A nanobody against nitrogen regulatory protein P-II

The surface covered by the binder was a largely helical patch on nitrogen regulatory protein P-II from Chitinophagaceae, where hydrophobic side chains lay among polar and charged ones. The binder was a nanobody of 117 residues.

Target sequence: MKLLMVTCLKESCNAVAQLFGKASIQVFSMTDVIGKKDGHQASLVDNWFSSGEEEYDSAIIFSFTNEGNAEKAMSLIDEYNDSVSNNFPIRAFVLPVERSNF

Starting nanobody sequence: QVQLAESGGGLVQPGGSLRLSCSASGGDFNKFIMGWYRQAPGKQRELVASILNIRVEITNYADSVKGRFTISRDNVEKRVYLEMNNLKPEDTAVYYCNARYKDDNYWGQGTQVTVSS

This is the structural model for those sequences.
């Protein structure tokens, strides 16, 4: 079992949901987050989904799925990012689930 | 170099339907994000619908048109369509075809849609 974790701008959530559906990922969760980058701190506090804006509406979308579905979703996300080619790519992470209670 | 030509605009009564068509020439049509935008008098141009065709089809719609409008594309004939149903006076605008790829951004000349009694 894998955790597929996706971060994106809030306006990209619909695209992520469609990509998940095409990868046979039909159950997933989403939460809104506020991405922050404090230019005042200009130090070690960089948000990896930040575009240089101080604050922006973002989302985390995630699913516990099998490796095959996760890899298909990763491939589709890469193709989407290449086609859209903007400063706010969808970012995805596949993590192993070490233990769960179902 | 991409050229876009819209057609299908016109005058229609509220509740009516129209189908807009956009033909594309030049460039590699299959790589473009195709879209329809509209601009009403005194307002900013806004996205109506967009369609991207990687290995799968991804569509987006403005909230105001969801369930009423449908975007589609024909990659063989290099055309994009906007099927507009249950039209409202608020849909009155000039509708523009758009094609985007990376930093490239192409526009048609626009077609007028008027929804009036």
């Amino acid at each position: 079992m894998k955790l597929l974790m996706v971060t994106c701008l809030k306006e990209s959530c619909n695209a992520v949901a469609q990509l998940f559906g095409k990868a046979s990922i039909q159950v997933f969760s989403m939460t809104d987050v506020i991405g922050k980058k404090d230019g005042h701190q200009a130090s070690l506090v960089d948000n990896w989904f930040s575009s240089g804006e101080e604050e922006y509406d973002s989302a985390i979308i995630f699913s516990f799925t099998n490796e095959g579905n996760a890899e298909k979703a990763m491939s589709l996300i890469d193709e989407y990012n290449d086609s859209v080619s903007n400063n706010f790519p969808i970012r995805a992470f596949v993590l192993p689930v070490e233990r769960s209670n179902f | 170099q991409v050229q876009l030509a819209e057609s299908g605009g016109g005058l229609v009564q509220p509740g009516g339907s129209l189908r807009l068509s956009c033909s594309a020439s030049g460039g590699d049509f299959n790589k473009f994000i195709m879209g329809w935008y509209r601009q009403a008098p005194g307002k900013q141009r806004e996205l109506v619908a967009s369609i991207l065709n990687i290995r799968v089809e991804i569509t987006n719609y403005a909230d105001s048109v969801k369930g009423r409008f449908t975007i589609s594309r024909d990659n063989v004939e290099k055309r994009v369509y906007l099927e507009m149903n249950n039209l409202k006076p608020e849909d009155t605008a000039v509708y523009y075809c758009n094609a985007r790829y990376k930093d490239d951004n192409y526009w048609g000349q626009g077609t007028q849609v008027t929804v009036s009694s």

Residues were numbered sequentially along each chain, without an antibody numbering scheme. All structures, and all judgments of whether binding rose, fell or held, came from computation and were not measured. Every edit was made in the nanobody, and each trial was compared with the parent, the best design up to that point.

Trial 1. With Ile58Thr, predicted binding suffered greatly. In the parent, this CDR2 isoleucine lay against target Ala15, Gln18, Leu19 and Tyr80, whereas the variant could not be placed reliably on the target. Threonine keeps the branched shape but is smaller and carries a hydroxyl, which probably suited this mostly nonpolar site poorly.

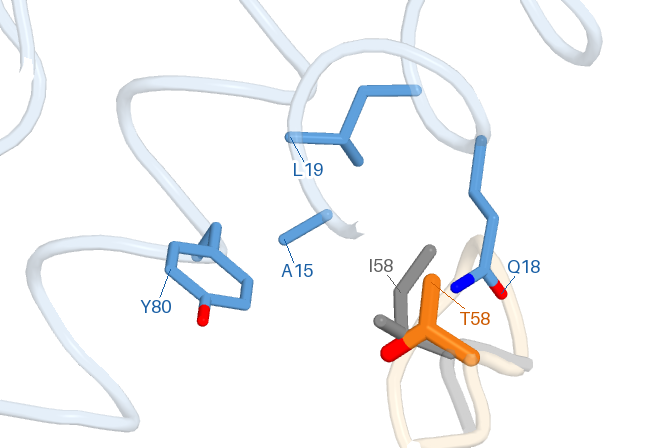
Ile58Thr superposed on the parent's pose near target Ala15, Gln18, Leu19 and Tyr80, with the old side chain gray, the new one orange and target residues blue. These views use one predicted model apiece and draw its polar contacts as dashes; some don't hold up in repeat predictions, and the text doesn't count them.

Trial 2. Ile58Asn left the nanobody a weaker binder in the prediction, and its position on the target became uncertain. Asparagine is close to isoleucine in size, so the likelier problem was a polar amide facing target Ala15, Leu19 and Tyr80.

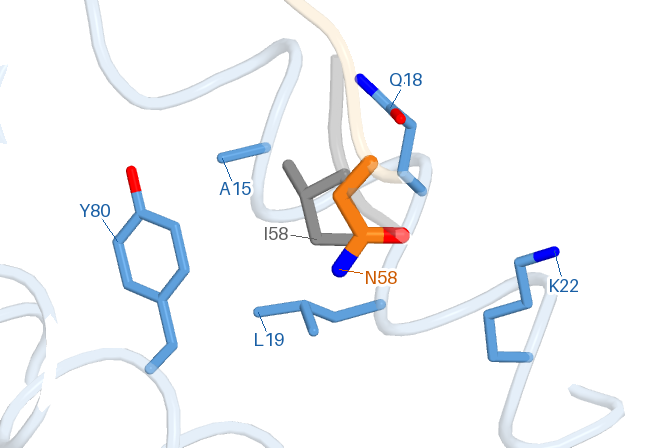
Ile58Asn superposed on the parent's pose, with target Ala15, Gln18, Leu19, Lys22 and Tyr80.

Trial 3. The nanobody was modified through Ile33Tyr, and its computed affinity held about steady. This CDR1 residue touched target Val84 both before and after, so the larger ring gained no new partner. The isoleucine was kept.

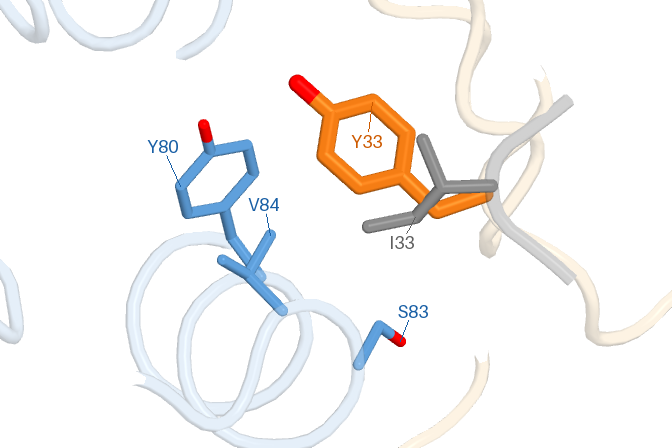
Ile33Tyr beside target Tyr80, Ser83 and Val84.

Trial 4. For Ile54Thr/Ile58Tyr, predicted binding was much weakened, and no dependable binding arrangement emerged. In the parent, Ile54 of CDR2 rested on target Glu79 and Tyr80, and Ile58 also reached Tyr80. Added polarity at 54 or crowding at 58 could have been responsible, but the paired edits could not be separated.

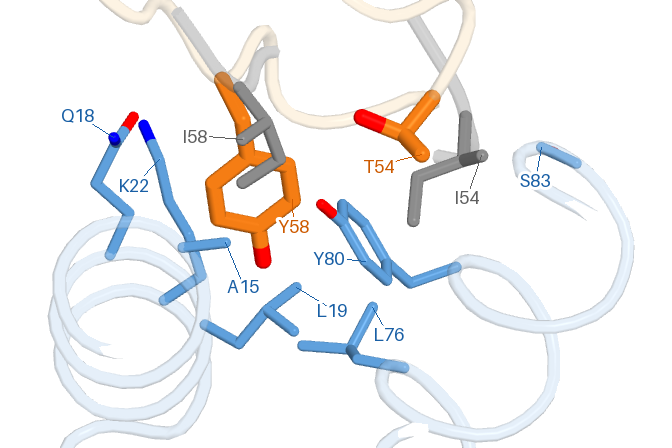
Ile54Thr/Ile58Tyr superposed on the parent's pose, with target residues including Ala15, Leu19, Leu76 and Tyr80.

Trial 5. When the nanobody carried Arg55Ser, its predicted affinity rose. The CDR2 arginine had hydrogen-bonded to target Ser75 and lain against Glu79, with which it formed a salt bridge. Serine gave these up and made two kinds of hydrogen bond to Glu79, one involving backbone and one its side chain. A short, less mobile side chain may have held this acid more economically than a long charged one. The variant became the parent.

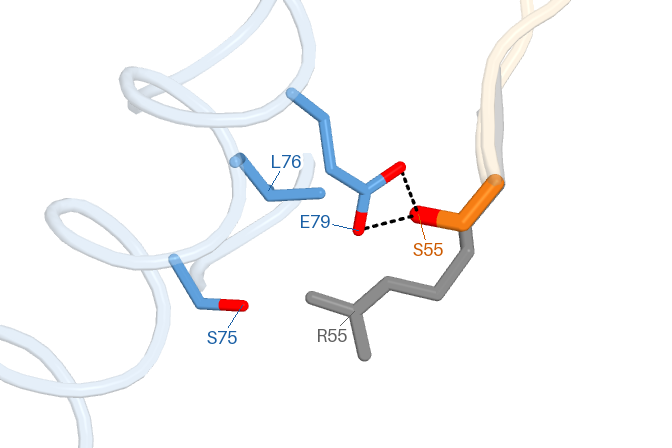
Arg55Ser with target Ser75, Leu76 and Glu79.

Trial 6. With Ile58Val, modelled binding was essentially unaffected. Isoleucine contacted target Ala15, Gln18 and Leu19 in this parent, while valine contacted Ala15 and Tyr80. Valine is nearly the same shape as threonine, so its tolerance suggested that nonpolar character mattered more here than one carbon of length. Ile58 stayed.

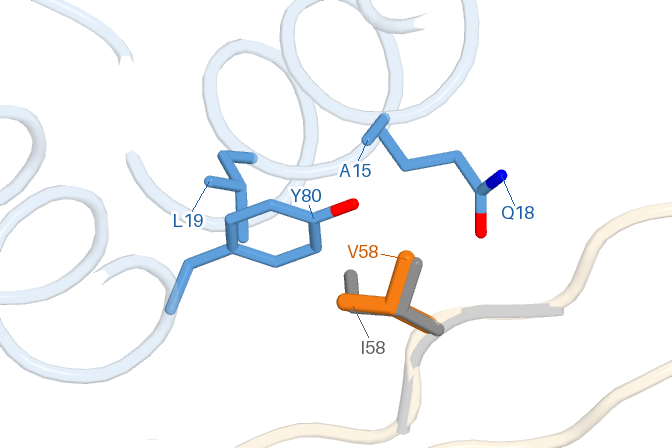
Ile58Val among target Ala15, Gln18, Leu19 and Tyr80.

Trial 7. Val56Ser made the nanobody a weaker predicted binder, with no well-defined placement. The CDR2 valine had sat against target Lys22 and Leu76. Serine presumably offered too little nonpolar surface to cover the leucine and the hydrocarbon stretch of the lysine.

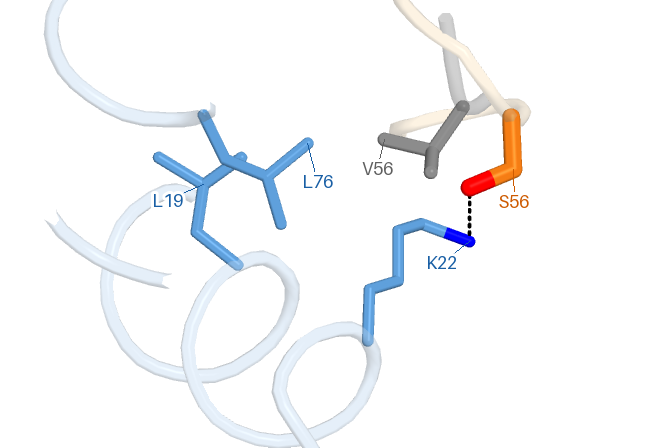
Val56Ser near target Leu19, Lys22 and Leu76.

Trial 8. Val56Glu/Thr59Leu was introduced, and computed affinity fell sharply. The parent's Val56 contacts and the backbone hydrogen bonds from Thr59, also in CDR2, to target Asn14 and Gln18 gave way to an uncertain complex. A charge beside target Leu76 was a plausible cause, although neither edit was isolated.

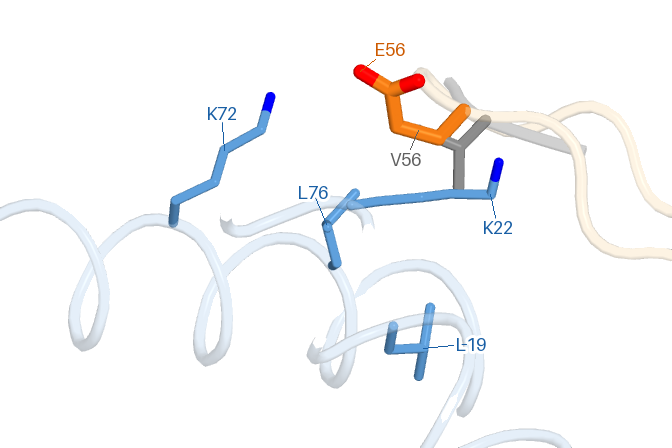
The Val56Glu edit with target Leu19, Lys22, Lys72 and Leu76.

Trial 9. For Tyr101Arg, predicted binding was about unchanged. Neither side chain made a persistent target contact from this CDR3 position, which probably explained why exchanging a ring for a positive charge mattered so little. The edit was not retained.

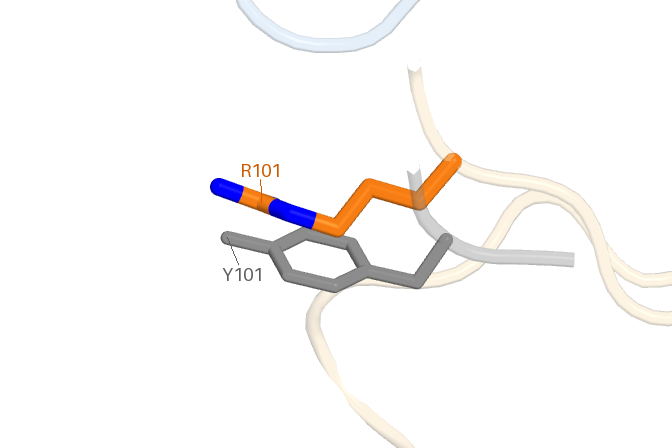
Tyr101Arg, with no target residue close enough to be drawn.

Trial 10. When the nanobody carried Leu52Tyr, its expected affinity fell. The CDR2 leucine touched target Tyr80 and Ser83, and tyrosine touched Tyr80 and Val84. That shift alone did not explain the loss, though the ring may have been too bulky for the space.

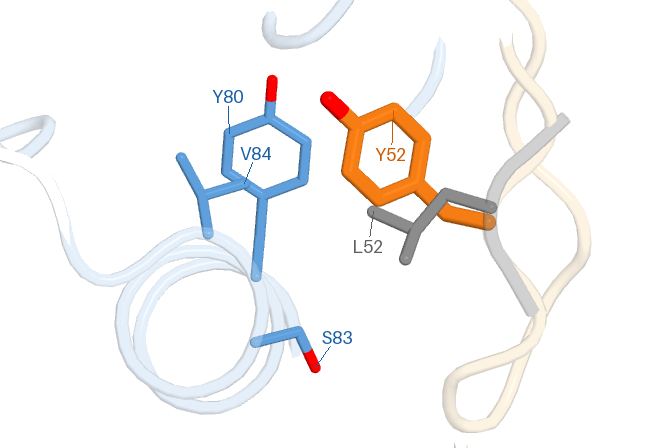
Leu52Tyr against target Tyr80, Ser83 and Val84.

Trial 11. With Ile33Trp/Val56Pro, predicted binding suffered heavily, and the nanobody had no trustworthy position on the target. Ile33 only grazed target Ser83 in this parent, while Val56 met Lys22 and Leu76. Tryptophan adds considerable bulk and proline restricts the loop backbone, so either could have disturbed the fit.

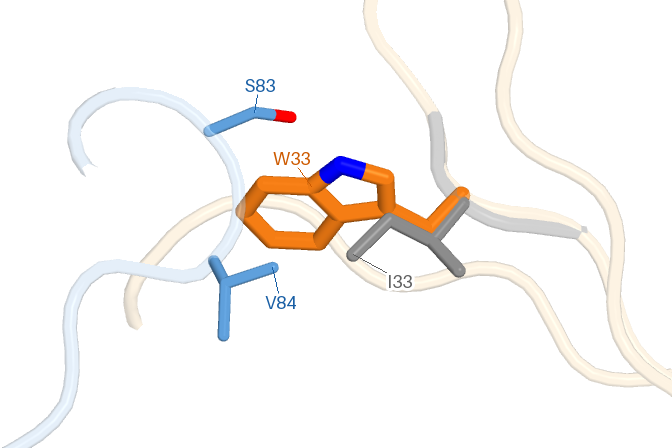
The Ile33Trp edit superposed on the parent's pose, with target Ser83 and Val84.

Trial 12. Ile58Asn, now made alongside Ser55, left a far weaker predicted binder. The isoleucine's contacts with target Ala15, Gln18 and Leu19 again gave way to an unresolved placement. The amide thus fared badly in two parents, supporting the inference that this site disfavored polar groups.

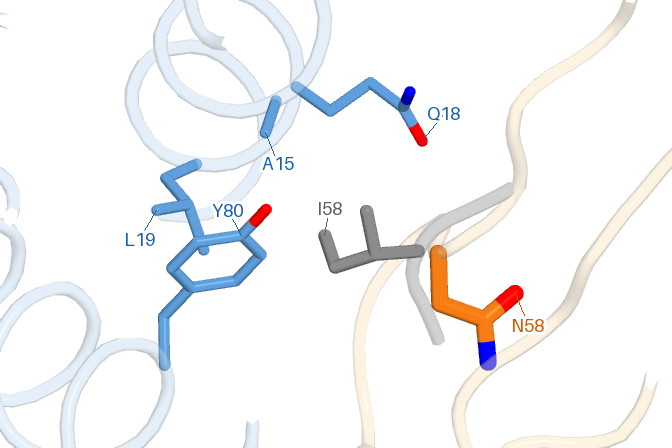
Ile58Asn superposed on the parent's pose, with target Ala15, Gln18, Leu19 and Tyr80.

Trial 13. The nanobody was modified through Thr59Phe/Lys102His, and its computed affinity rose greatly. In CDR3, Lys102 had no lasting target contact in this parent, whereas His102 hydrogen-bonded to the backbone of target Asp82 and rested against Ser85. Phe59 kept the backbone hydrogen bond to target Gln18 but not the one to Asn14, and framework Asn60 also lost its bond to Asn14. The compact histidine ring may have secured this end of the site, but the gain could be credited only to the pair. Both edits were carried forward.

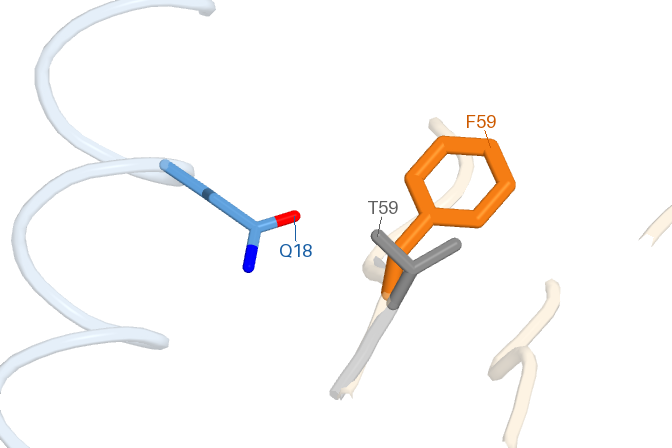
The Thr59Phe edit beside target Gln18.

Trial 14. For Phe59Leu, predicted binding was weakened. Leucine kept the backbone hydrogen bond to target Gln18 and restored the one to Asn14, so the contacts did not account for the decline. The result suggested that phenylalanine contributed something leucine could not, perhaps by supporting the loop's shape.

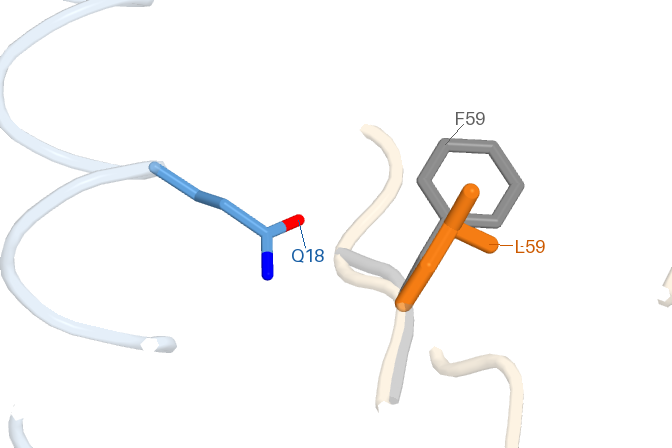
Phe59Leu beside target Gln18.

Trial 15. When the nanobody carried Leu52Phe, its modelled affinity fell steeply. As with tyrosine, the contacts moved from target Tyr80 and Ser83 to Tyr80 and Val84. Phenylalanine has no hydroxyl, which pointed to ring bulk as the difficulty common to both.

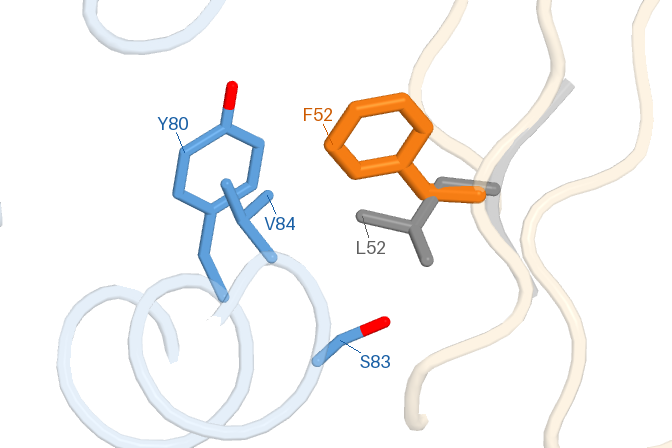
Leu52Phe against target Tyr80, Ser83 and Val84.

Trial 16. With Val56Asp, predicted binding suffered greatly, and the complex could not be modelled with assurance. Valine had covered target Lys22 and Leu76, and any attraction between aspartate and the lysine apparently failed to make up for that. Together with Val56Ser, this suggested a need for a nonpolar side chain.

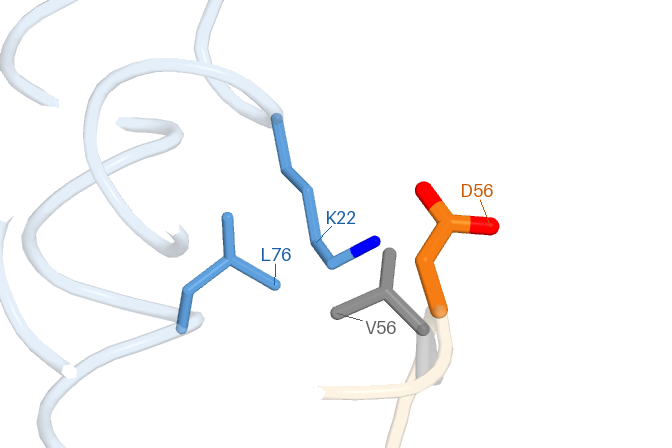
Val56Asp near target Lys22 and Leu76.

Trial 17. Leu52Val left the nanobody a stronger predicted binder. Valine exchanged the contact with target Ser83 for one with Val84 and kept Tyr80. Both aromatic variants had reached the same two partners, so contacts alone did not explain the gain. A smaller side chain probably fitted between them without crowding. The variant became the parent.

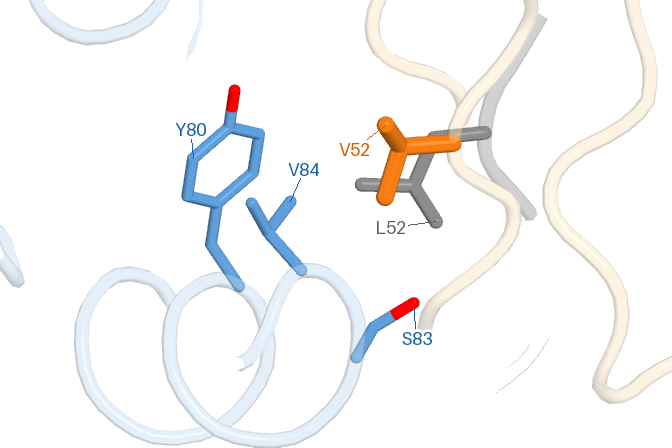
Leu52Val against target Tyr80, Ser83 and Val84.

Trial 18. Ile54Val was introduced, and computed affinity fell. Isoleucine touched target Glu79 and Tyr80, but valine reached only Glu79. The extra carbon seemed necessary to span the distance to the tyrosine ring, and Ile54 was kept.

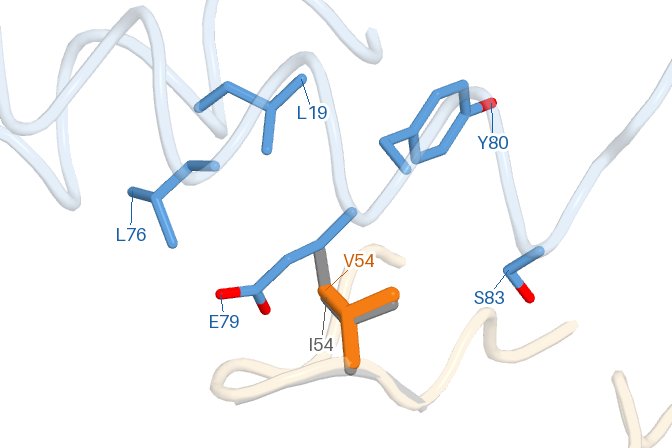
Ile54Val with target Leu19, Leu76, Glu79, Tyr80 and Ser83.

The best design overall came from trial 17 and carried Leu52Val/Arg55Ser/Thr59Phe/Lys102His. Its predicted binding was far better than that of the starting nanobody, and its interface was modelled with confidence.

Final nanobody sequence: QVQLAESGGGLVQPGGSLRLSCSASGGDFNKFIMGWYRQAPGKQRELVASIVNISVEIFNYADSVKGRFTISRDNVEKRVYLEMNNLKPEDTAVYYCNARYHDDNYWGQGTQVTVSS

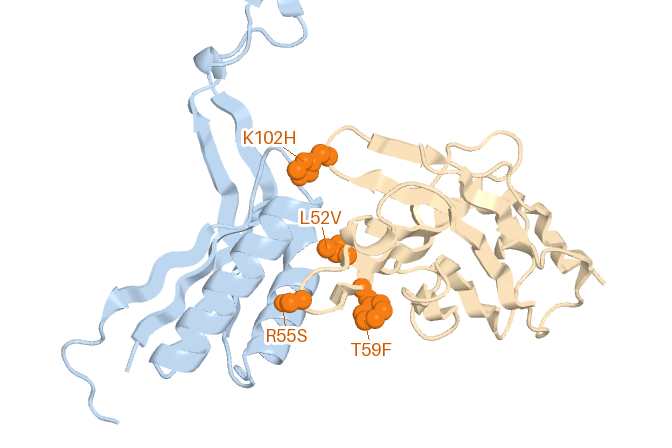
The final complex, with the target pale blue, the nanobody pale orange and side chains that differ from the start shown as orange spheres.

The predictions favored an interface carried mainly by CDR2, with aliphatic side chains sized to each part of the helical surface. These were isoleucine or valine at 58 for the target patch around Ala15, Leu19 and Tyr80, valine at 56 over target Lys22 and Leu76, isoleucine at 54 to reach target Tyr80, and the smaller valine at 52 against target Tyr80 and Val84.

Around these, the predictions favored serine over arginine at 55 for hydrogen bonding to target Glu79, and phenylalanine over leucine at 59, whose backbone bonded to target Asn14 and Gln18 in the final model. Histidine at 102 engaged target Asp82 and Ser85, though it was never tested alone. Position 33 tolerated tyrosine and position 101 arginine, without benefit. The changes to avoid, by these predictions, were polar side chains at 58, polar or acidic ones at 56, aromatic rings at 52 and shortening at 54.